Fitting a nanobody to an acidic stretch of a Lactococcus nuclease family protein

Carboxylates are costly to take out of water, so a binder that covers them must offer hydrogen bonds or positive charge in return. This site, on a GIY-YIG nuclease family protein from Lactococcus, poses that problem along an acidic strand and loop, flanked by helices bearing hydrophobic side chains.

The target sequence: MIDKKEAKSAYKLSKKVGAVVAYKNLETNERYIDIAPDLAGVKNRFEFAKKTGIGLPYAIEKAAKTADFELEVLEELEKDELQTIKEFKDDLKTLKEIWLEKL

The starting nanobody: DVQLVESGGGLVQPGGSLRLSCAASGFIFRIYRMGWFRQAPGKEREFIGSISSRGSSTFYAVSEKGRFTISRDNSKNTLYLQMNSLRPEDTAVYYCAAITGVFSGEKVRYWGQGTLVTVSS

Modelled complex:
């Protein structure tokens, strides 16, 4: 549960946090693995998409018409201030590749 | 396959200094925030400080009072803790850790094995 102080802290941290996430099809148990350079953003977009059907990754749009999906956070990653956005995305892609080998 | 192995611990006199090293293998060291913790006999494990993945920032617990310096060398997959002006109260097992979960609350993804530091006459 987040109060005002925690919400401010979470917002500041969200600018520095990405993740490797999985969109899990609850009927098939298949997972679509993707990077999320803005983890807070992708969580918000997913909640919106569950209500409206809009904003899901293109790769799962068809399946999402007939199946429920769950967003799983596989691993979070903090962006270092010395990194560019591109460098941070590259770290996330590297982490995604490791997860794809495990799954 | 993941290993965090601390070294450099031992017996030191009050006022002395020690440099701890933490050698990392089996994971991509450079992408993680890394930290140091310690646990004295009969106490809970205590956070000492951390350093961001590329070293742009460090954070120290207030209790260390400026005596400790955290650094890292990503080319050697090694984390360091320089401890100066050591006191008997610094006696503890020291652990290095890979830290994750900043948004969902800080969590330790990997723990080291620990190295004992004893500060005594």
């Amino acid at each position: 549960m987040i109060d005002k102080k925690e919400a401010k802290s979470a917002y500041k941290l969200s600018k520095k946090v990405g993740a490797v996430v999985a969109y899990k099809n609850l009927e098939t148990n298949e997972r679509y693995i993707d990077i999320a350079p803005d983890l807070a953003g992708v969580k918000n977009r997913f909640e919106f998409a569950k209500k409206t059907g809009i904003g899901l990754p293109y790769a799962i749009e068809k399946a999402a018409k007939t199946a429920d999906f769950e967003l799983e956070v596989l691993e979070e990653l903090e962006k270092d201030e010395l990194q560019t956005i591109k460098e941070f995305k590259d770290d996330l892609k590297t982490l995604k590749e490791i997860w794809l080998e495990k799954l | 396959d993941v290993q965090l192995v601390e070294s450099g611990g031992g017996l030191v006199q009050p006022g002395g200094s020690l440099r701890l090293s933490c050698a990392a293998s089996g994971f991509i060291f450079r992408i993680y925030r890394m930290g140091w913790f310690r646990q004295a006999p009969g106490k809970e494990r205590e956070f000492i400080g951390s350093i961001s993945s590329r070293g742009s920032s460090t954070f120290y617990a207030v209790s260390e009072k400026g005596r400790f310096t955290i650094s890292r060398d990503n080319s050697k997959n090694t984390l360091y803790l320089q401890m100066n002006s050591l006191r008997p109260e610094d006696t503890a097992v020291y652990y290095c850790a890979a830290i994750t979960g900043v948004f969902s609350g800080e969590k330790v993804r990997y723990w080291g094995q620990g190295t004992l530091v004893t500060v005594s006459s």

All structures and outcomes here are computed predictions, plausible but untested by experiment. Numbering is sequential along each chain rather than by an antibody scheme.

At the start, the binder's CDR1 loop lies against target Leu77, Asp91 and Ile98, CDR2 surrounds target Asp80, and CDR3 follows the strand around target Glu76. Each mutant is built on and compared with the reference, the best design so far. Edits are always in the binder.

Mutant 1. The edits are Arg54 to Lys, Gly101 to Glu and Arg109 to His: predicted binding worsens sharply. In the reference, Arg54 forms a salt bridge with target Asp91, and Arg109 with target Glu75. The mutant cannot be placed reliably. Removing positive charge while adding an acid near target Glu76 plausibly suits this surface poorly.

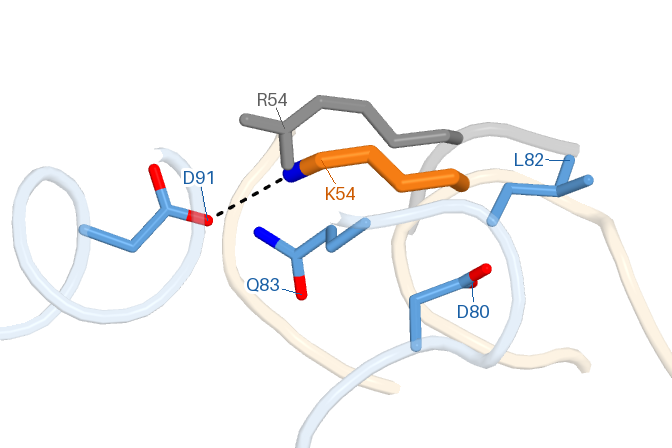
Arg54 to Lys by target Asp80 and Asp91, with the old side chain gray, the new one orange and target residues blue. These views use one predicted model apiece and draw its polar contacts as dashes; the text counts only contacts that most of the models share.

Mutant 2. Once Gly55 to Ala and Ser56 to Thr are in the sequence, predicted affinity is far lower. Both original residues hydrogen bond to target Asp80, and no dependable pose emerges without them. Each edit adds just a methyl group, suggesting that this turn has little room or conformational freedom.

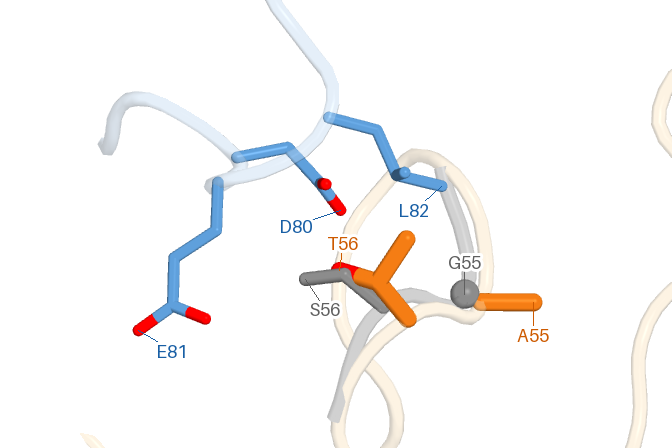
Gly55 to Ala and Ser56 to Thr, overlaid on the reference pose by target Asp80, Glu81 and Leu82.

Mutant 3. With Ile28 to Val and Phe103 to Tyr, the modelled interface binds better. Position 28 trades target Ile98 for Thr94. Tyr103 keeps the ring's contacts with target Val17, Leu39 and Lys43, and binder Arg30 gains a salt bridge to target Asp91. Either edit could be responsible, and both enter the reference.

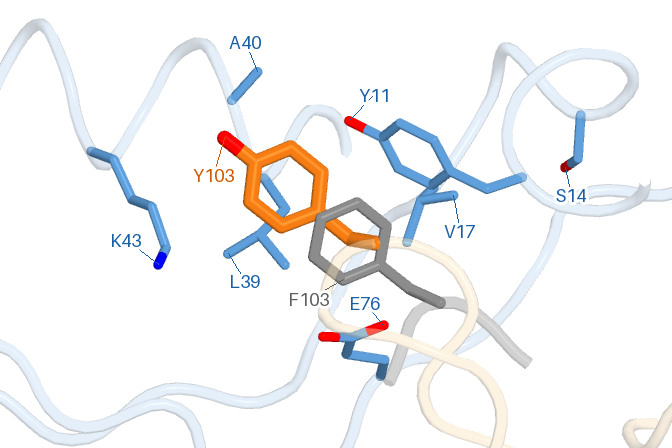
Phe103 to Tyr among target Val17, Leu39 and Lys43.

Mutant 4. So, Thr100 to Val, Val102 to Arg and Tyr103 to Arg versus the reference: the mutant is predicted to bind far more weakly. Val100 lacks the hydroxyl that bonded to the backbone of target Glu76. Arg102 leaves the strand for target Leu13, Arg103 finds no lasting partner, and the binder shifts. Positive charge apparently cannot substitute for fit.

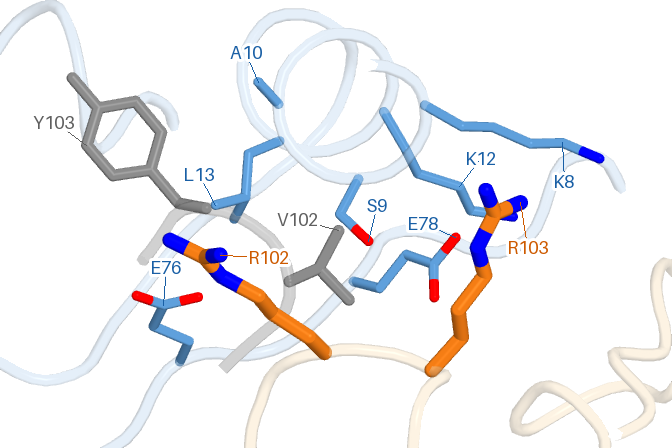
Val102 to Arg and Tyr103 to Arg, with target Leu13, Glu76 and Glu78.

Mutant 5. If the binder takes Arg30 to His and Arg54 to Lys, it is expected to bind much less strongly. Both arginines pair with target Asp91 in the reference, while the mutant's placement is uncertain. Histidine is mostly neutral and lysine lacks arginine's broad hydrogen-bonding head, so both pairings may suffer.

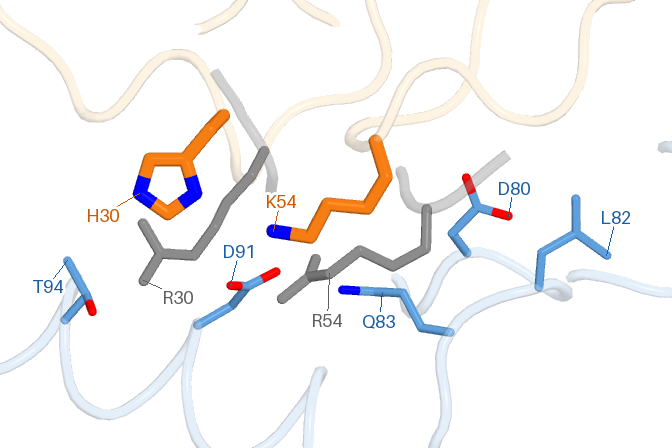
Arg30 to His and Arg54 to Lys near target Asp80, Asp91 and Thr94.

Mutant 6. Here the edits are Ser53 to Gly, Tyr103 to Ser and Glu106 to Lys: computed binding worsens greatly. The original residues touch target Asp80, the Val17 and Leu39 patch, and Ile2, respectively. Losing the aromatic ring is a plausible cause, but there is no trustworthy pose to check.

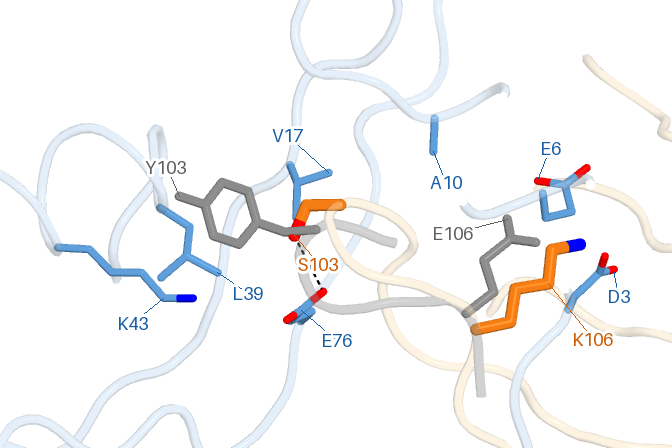
Tyr103 to Ser and Glu106 to Lys, with target Glu6, Val17 and Leu39.

Mutant 7. Once Gly55 to His is in place, expected affinity is much lower. The backbone hydrogen bond to target Asp80 survives, so the contacts do not explain the loss. The turn may need a backbone shape that glycine adopts most easily.

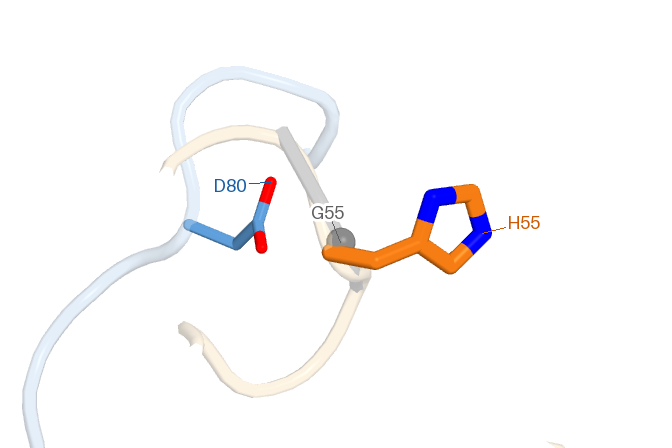
Gly55 to His beside target Asp80.

Mutant 8. For Val28 to Ile, Val102 to Thr and Glu106 to Leu, the modelled interface binds about the same. Ile28 adds contact with target Ile98. Thr102 keeps target Tyr11 and Glu76 but loses Val17 and Glu78, Leu106 lets go of target Ile2, and binder Ser104 loses a backbone hydrogen bond. Gains and losses may cancel, and the reference stands.

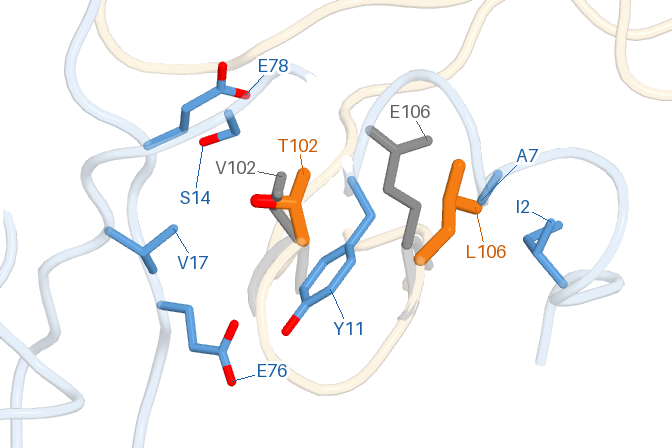
Val102 to Thr and Glu106 to Leu, with target Ile2, Tyr11 and Glu76.

Mutant 9. Arg54 to Asn and Tyr103 to Pro, set against the reference: predicted binding is far weaker. No credible pose is found. Asparagine cannot form the salt bridge to target Asp91, and proline has neither an aromatic ring for target Leu39 nor a backbone NH to offer the strand.

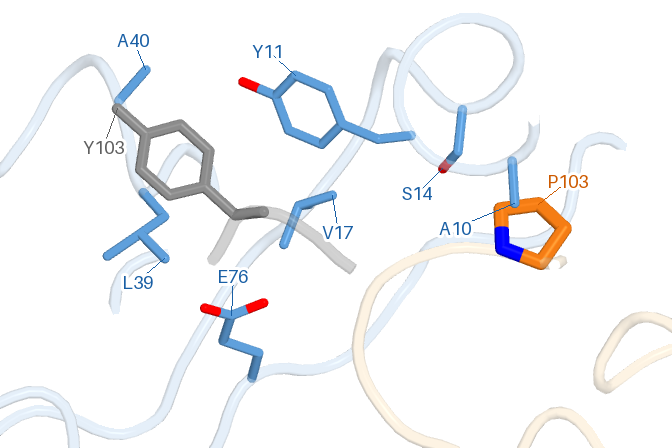
Tyr103 to Pro, overlaid on the reference pose by target Val17, Leu39 and Glu76.

Mutant 10. If edited by Arg30 to Lys and Ser56 to Leu, the binder is predicted to hold much less strongly. Arg30 pairs with target Asp91 in the reference, and the Ser56 hydroxyl bonds to target Asp80. Leucine would put greasy bulk beside that carboxylate, perhaps explaining why the mutant has no reliable placement.

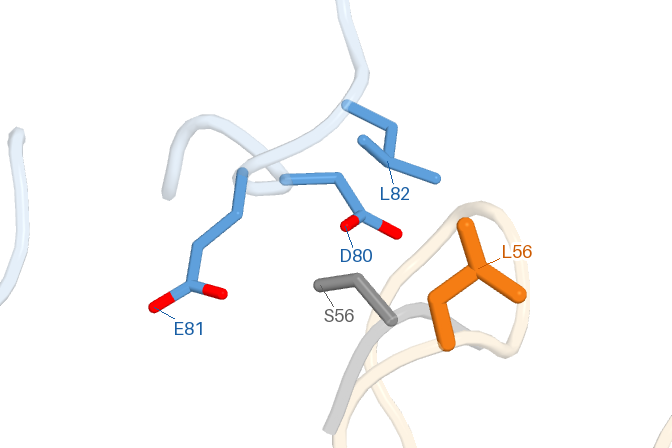
Ser56 to Leu by target Asp80, Glu81 and Leu82.

Mutant 11. This time the edits are Phe59 to Lys, Gly101 to Asn and Val102 to Phe: predicted binding improves. Phe102 keeps the backbone bond to target Glu76 and lies against Leu77 and Glu78, giving up valine's contacts with Tyr11 and Val17. Positions 59 and 101 hardly engage the target before or after. The ring is a likely contributor, though not tested alone, and all three edits carry forward.

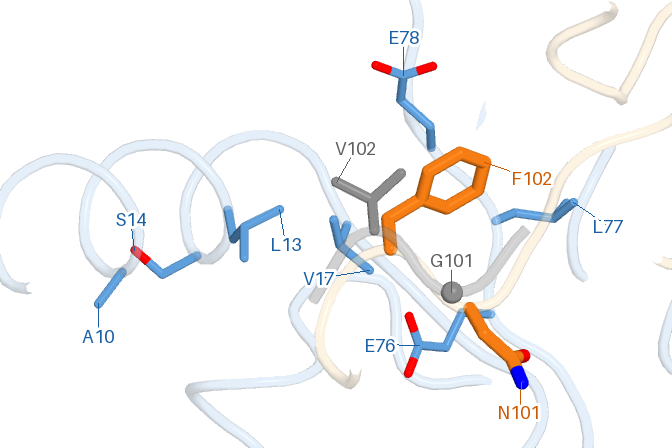
Gly101 to Asn and Val102 to Phe along target Glu76, Leu77 and Glu78.

Mutant 12. Once Asn101 to Gly is in the sequence, computed affinity is higher. Either residue only grazes target Glu76, but neighbouring Phe102 now also rests on target Val17 and Glu76. Glycine probably lets the loop seat that ring better. This becomes the reference, retaining Lys59 and Phe102.

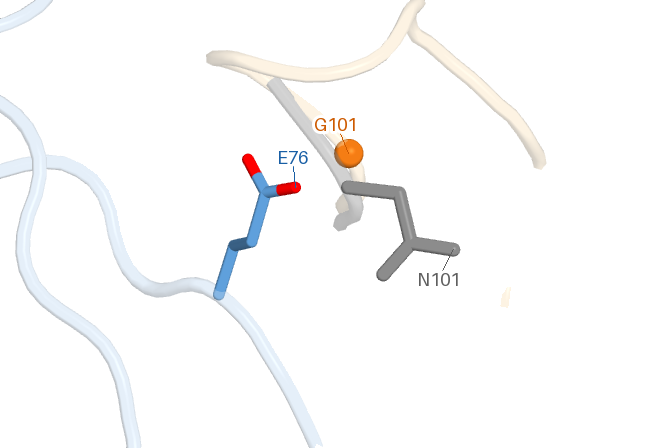
Asn101 to Gly beside target Glu76.

Mutant 13. With Ile31 to Trp and Ser56 to Lys, the interface is predicted to bind far worse. Ile31 fits among target Leu77, Asp91 and Leu95, while Ser56 bonds to target Asp80 and the Glu81 backbone. Both replacements may be too large, although the mutant's pose is too uncertain to tell.

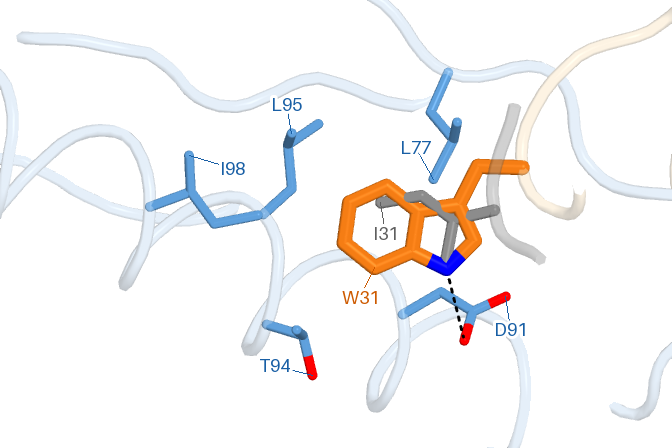
Ile31 to Trp among target Leu77, Asp91 and Leu95.

Mutant 14. So, Ser52 to His and Arg54 to Ile versus the reference: modelled binding is much weaker. His52 makes new bonds to the target backbone, and Ile54 still touches target Asp80, Leu82 and Gln83. However, the salt bridge to target Asp91 disappears, as do the backbone bonds from binder positions 54 to 56 to target Asp80. The new contacts apparently cannot compensate.

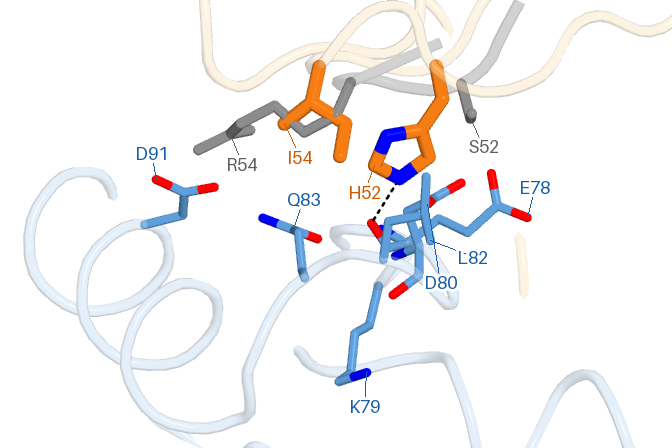
Ser52 to His and Arg54 to Ile, with target Glu78, Asp80 and Asp91.

Mutant 15. Given Ser53 to Gly, Gly101 to Arg and Phe102 to Arg, the nanobody is expected to bind far less strongly. Ser53 and Gly101 only brush the target, whereas Phe102 covers target Val17 and Glu76 through Glu78. No convincing pose remains, possibly because both the ring and its flexible neighbour are gone.

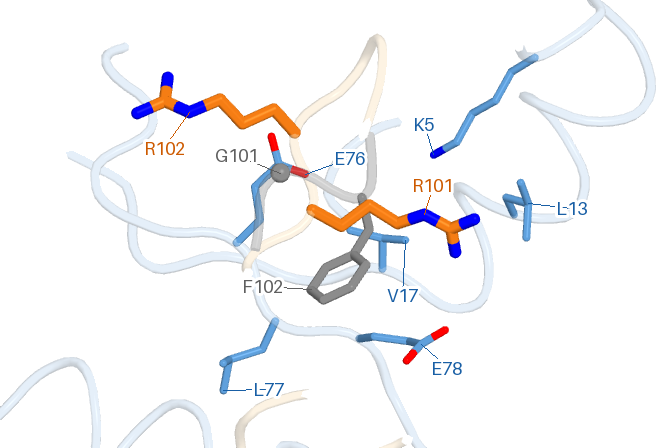
Gly101 to Arg and Phe102 to Arg, overlaid on the reference pose by target Val17, Glu76 and Glu78.

Mutant 16. The single edit is Phe102 to His: predicted binding worsens steeply. Histidine keeps the backbone bond to target Glu76 but loses all of phenylalanine's packing, and binder Ser104 loses its bonds to that glutamate. A polar ring seems a poor substitute for nonpolar surface here.

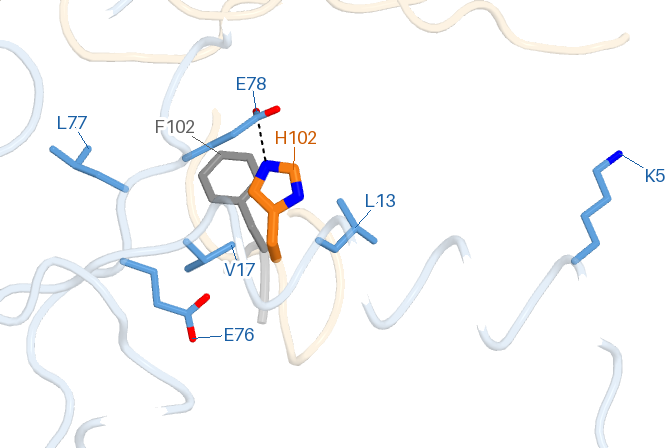
Phe102 to His by target Val17, Glu76, Leu77 and Glu78.

Mutant 17. Once Gly101 to Pro and Tyr103 to Ser are in place, modelled affinity is lower. The binder docks differently, with Pro101 against target Asp91. Ser103 bonds to target Glu75, away from the Ser14, Leu39, Ala40 and Lys43 patch that tyrosine covered. A stiffer loop without that ring may be unable to hold the earlier arrangement.

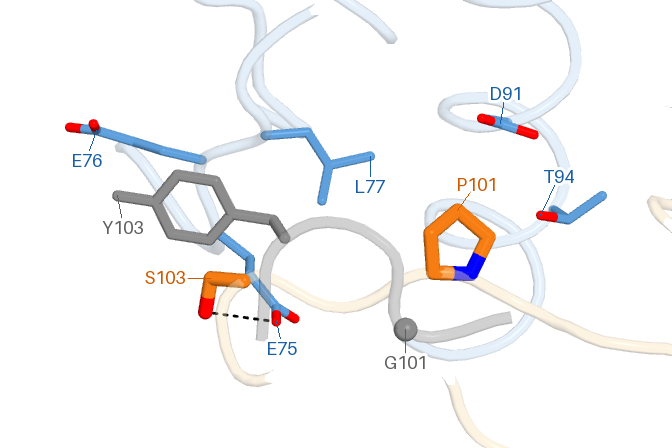
Gly101 to Pro and Tyr103 to Ser by target Glu75 and Asp91, with the reference overlaid on the mutant's pose.

Mutant 18. For Ser56 to Asp, the computed interface binds far worse. Contact with target Leu82 remains, but the hydrogen bonds to Asp80 and Glu81 vanish. The binder shifts, its Ser52 releases target Asp80, and its Arg33 switches from target Glu78 to Asp80. Repulsion between adjacent carboxylates is the likely cause.

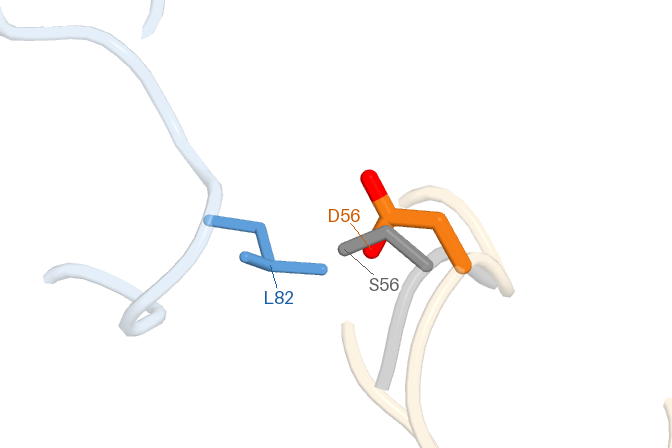
Ser56 to Asp by target Leu82, with the reference overlaid on the mutant's pose.

Mutant 19. Arg54 to His and Gly101 to His, compared with the reference: predicted binding is far weaker. His54 stays on the target's Asp80 loop but loses the salt bridge to Asp91. His101 reaches target Lys15 and Val17, while binder Phe102 comes off target Leu77 and Glu78. Either loss could account for the result.

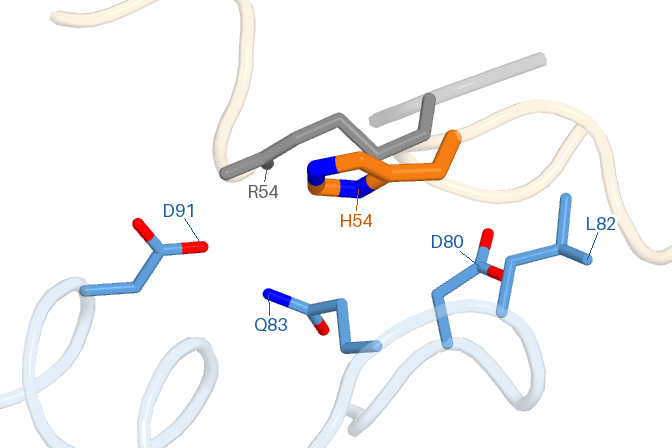
Arg54 to His among target Asp80, Leu82, Gln83 and Asp91.

The best design is mutant 12, predicted to bind far better than the start. It carries Ile28 to Val, Phe59 to Lys, Val102 to Phe and Phe103 to Tyr.

Its sequence: DVQLVESGGGLVQPGGSLRLSCAASGFVFRIYRMGWFRQAPGKEREFIGSISSRGSSTKYAVSEKGRFTISRDNSKNTLYLQMNSLRPEDTAVYYCAAITGFYSGEKVRYWGQGTLVTVSS

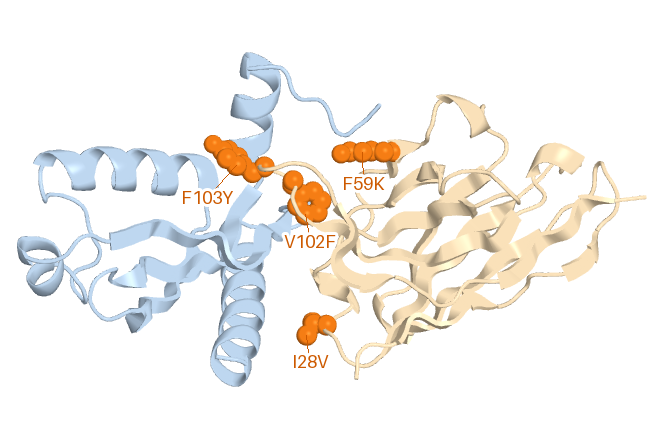
The final complex, with the target pale blue, the binder pale orange and side chains that differ from the start as orange spheres.

Around target Asp80, the predictions favor a compact hydrogen-bonding turn of binder Ser52, Gly55 and Ser56, with Arg54 reaching to target Asp91. Every mutant lacking that arginine fares far worse, though each carries other edits too. Binder Arg33 and Arg109 pair with target Glu78 and Glu75, Tyr32 also bonds to the latter, and Val28 and Ile31 supply modest aliphatic side chains against the target helix.

Along the strand, the predictions favor glycine at binder position 101, a nonpolar ring at 102 and an aromatic residue at 103, with Thr100, Ser104 and the loop backbone hydrogen bonding to target Glu76. They argue against bulk or negative charge in the CDR2 turn, and against trading the CDR3 rings for charged or small polar side chains, however acidic the site looks.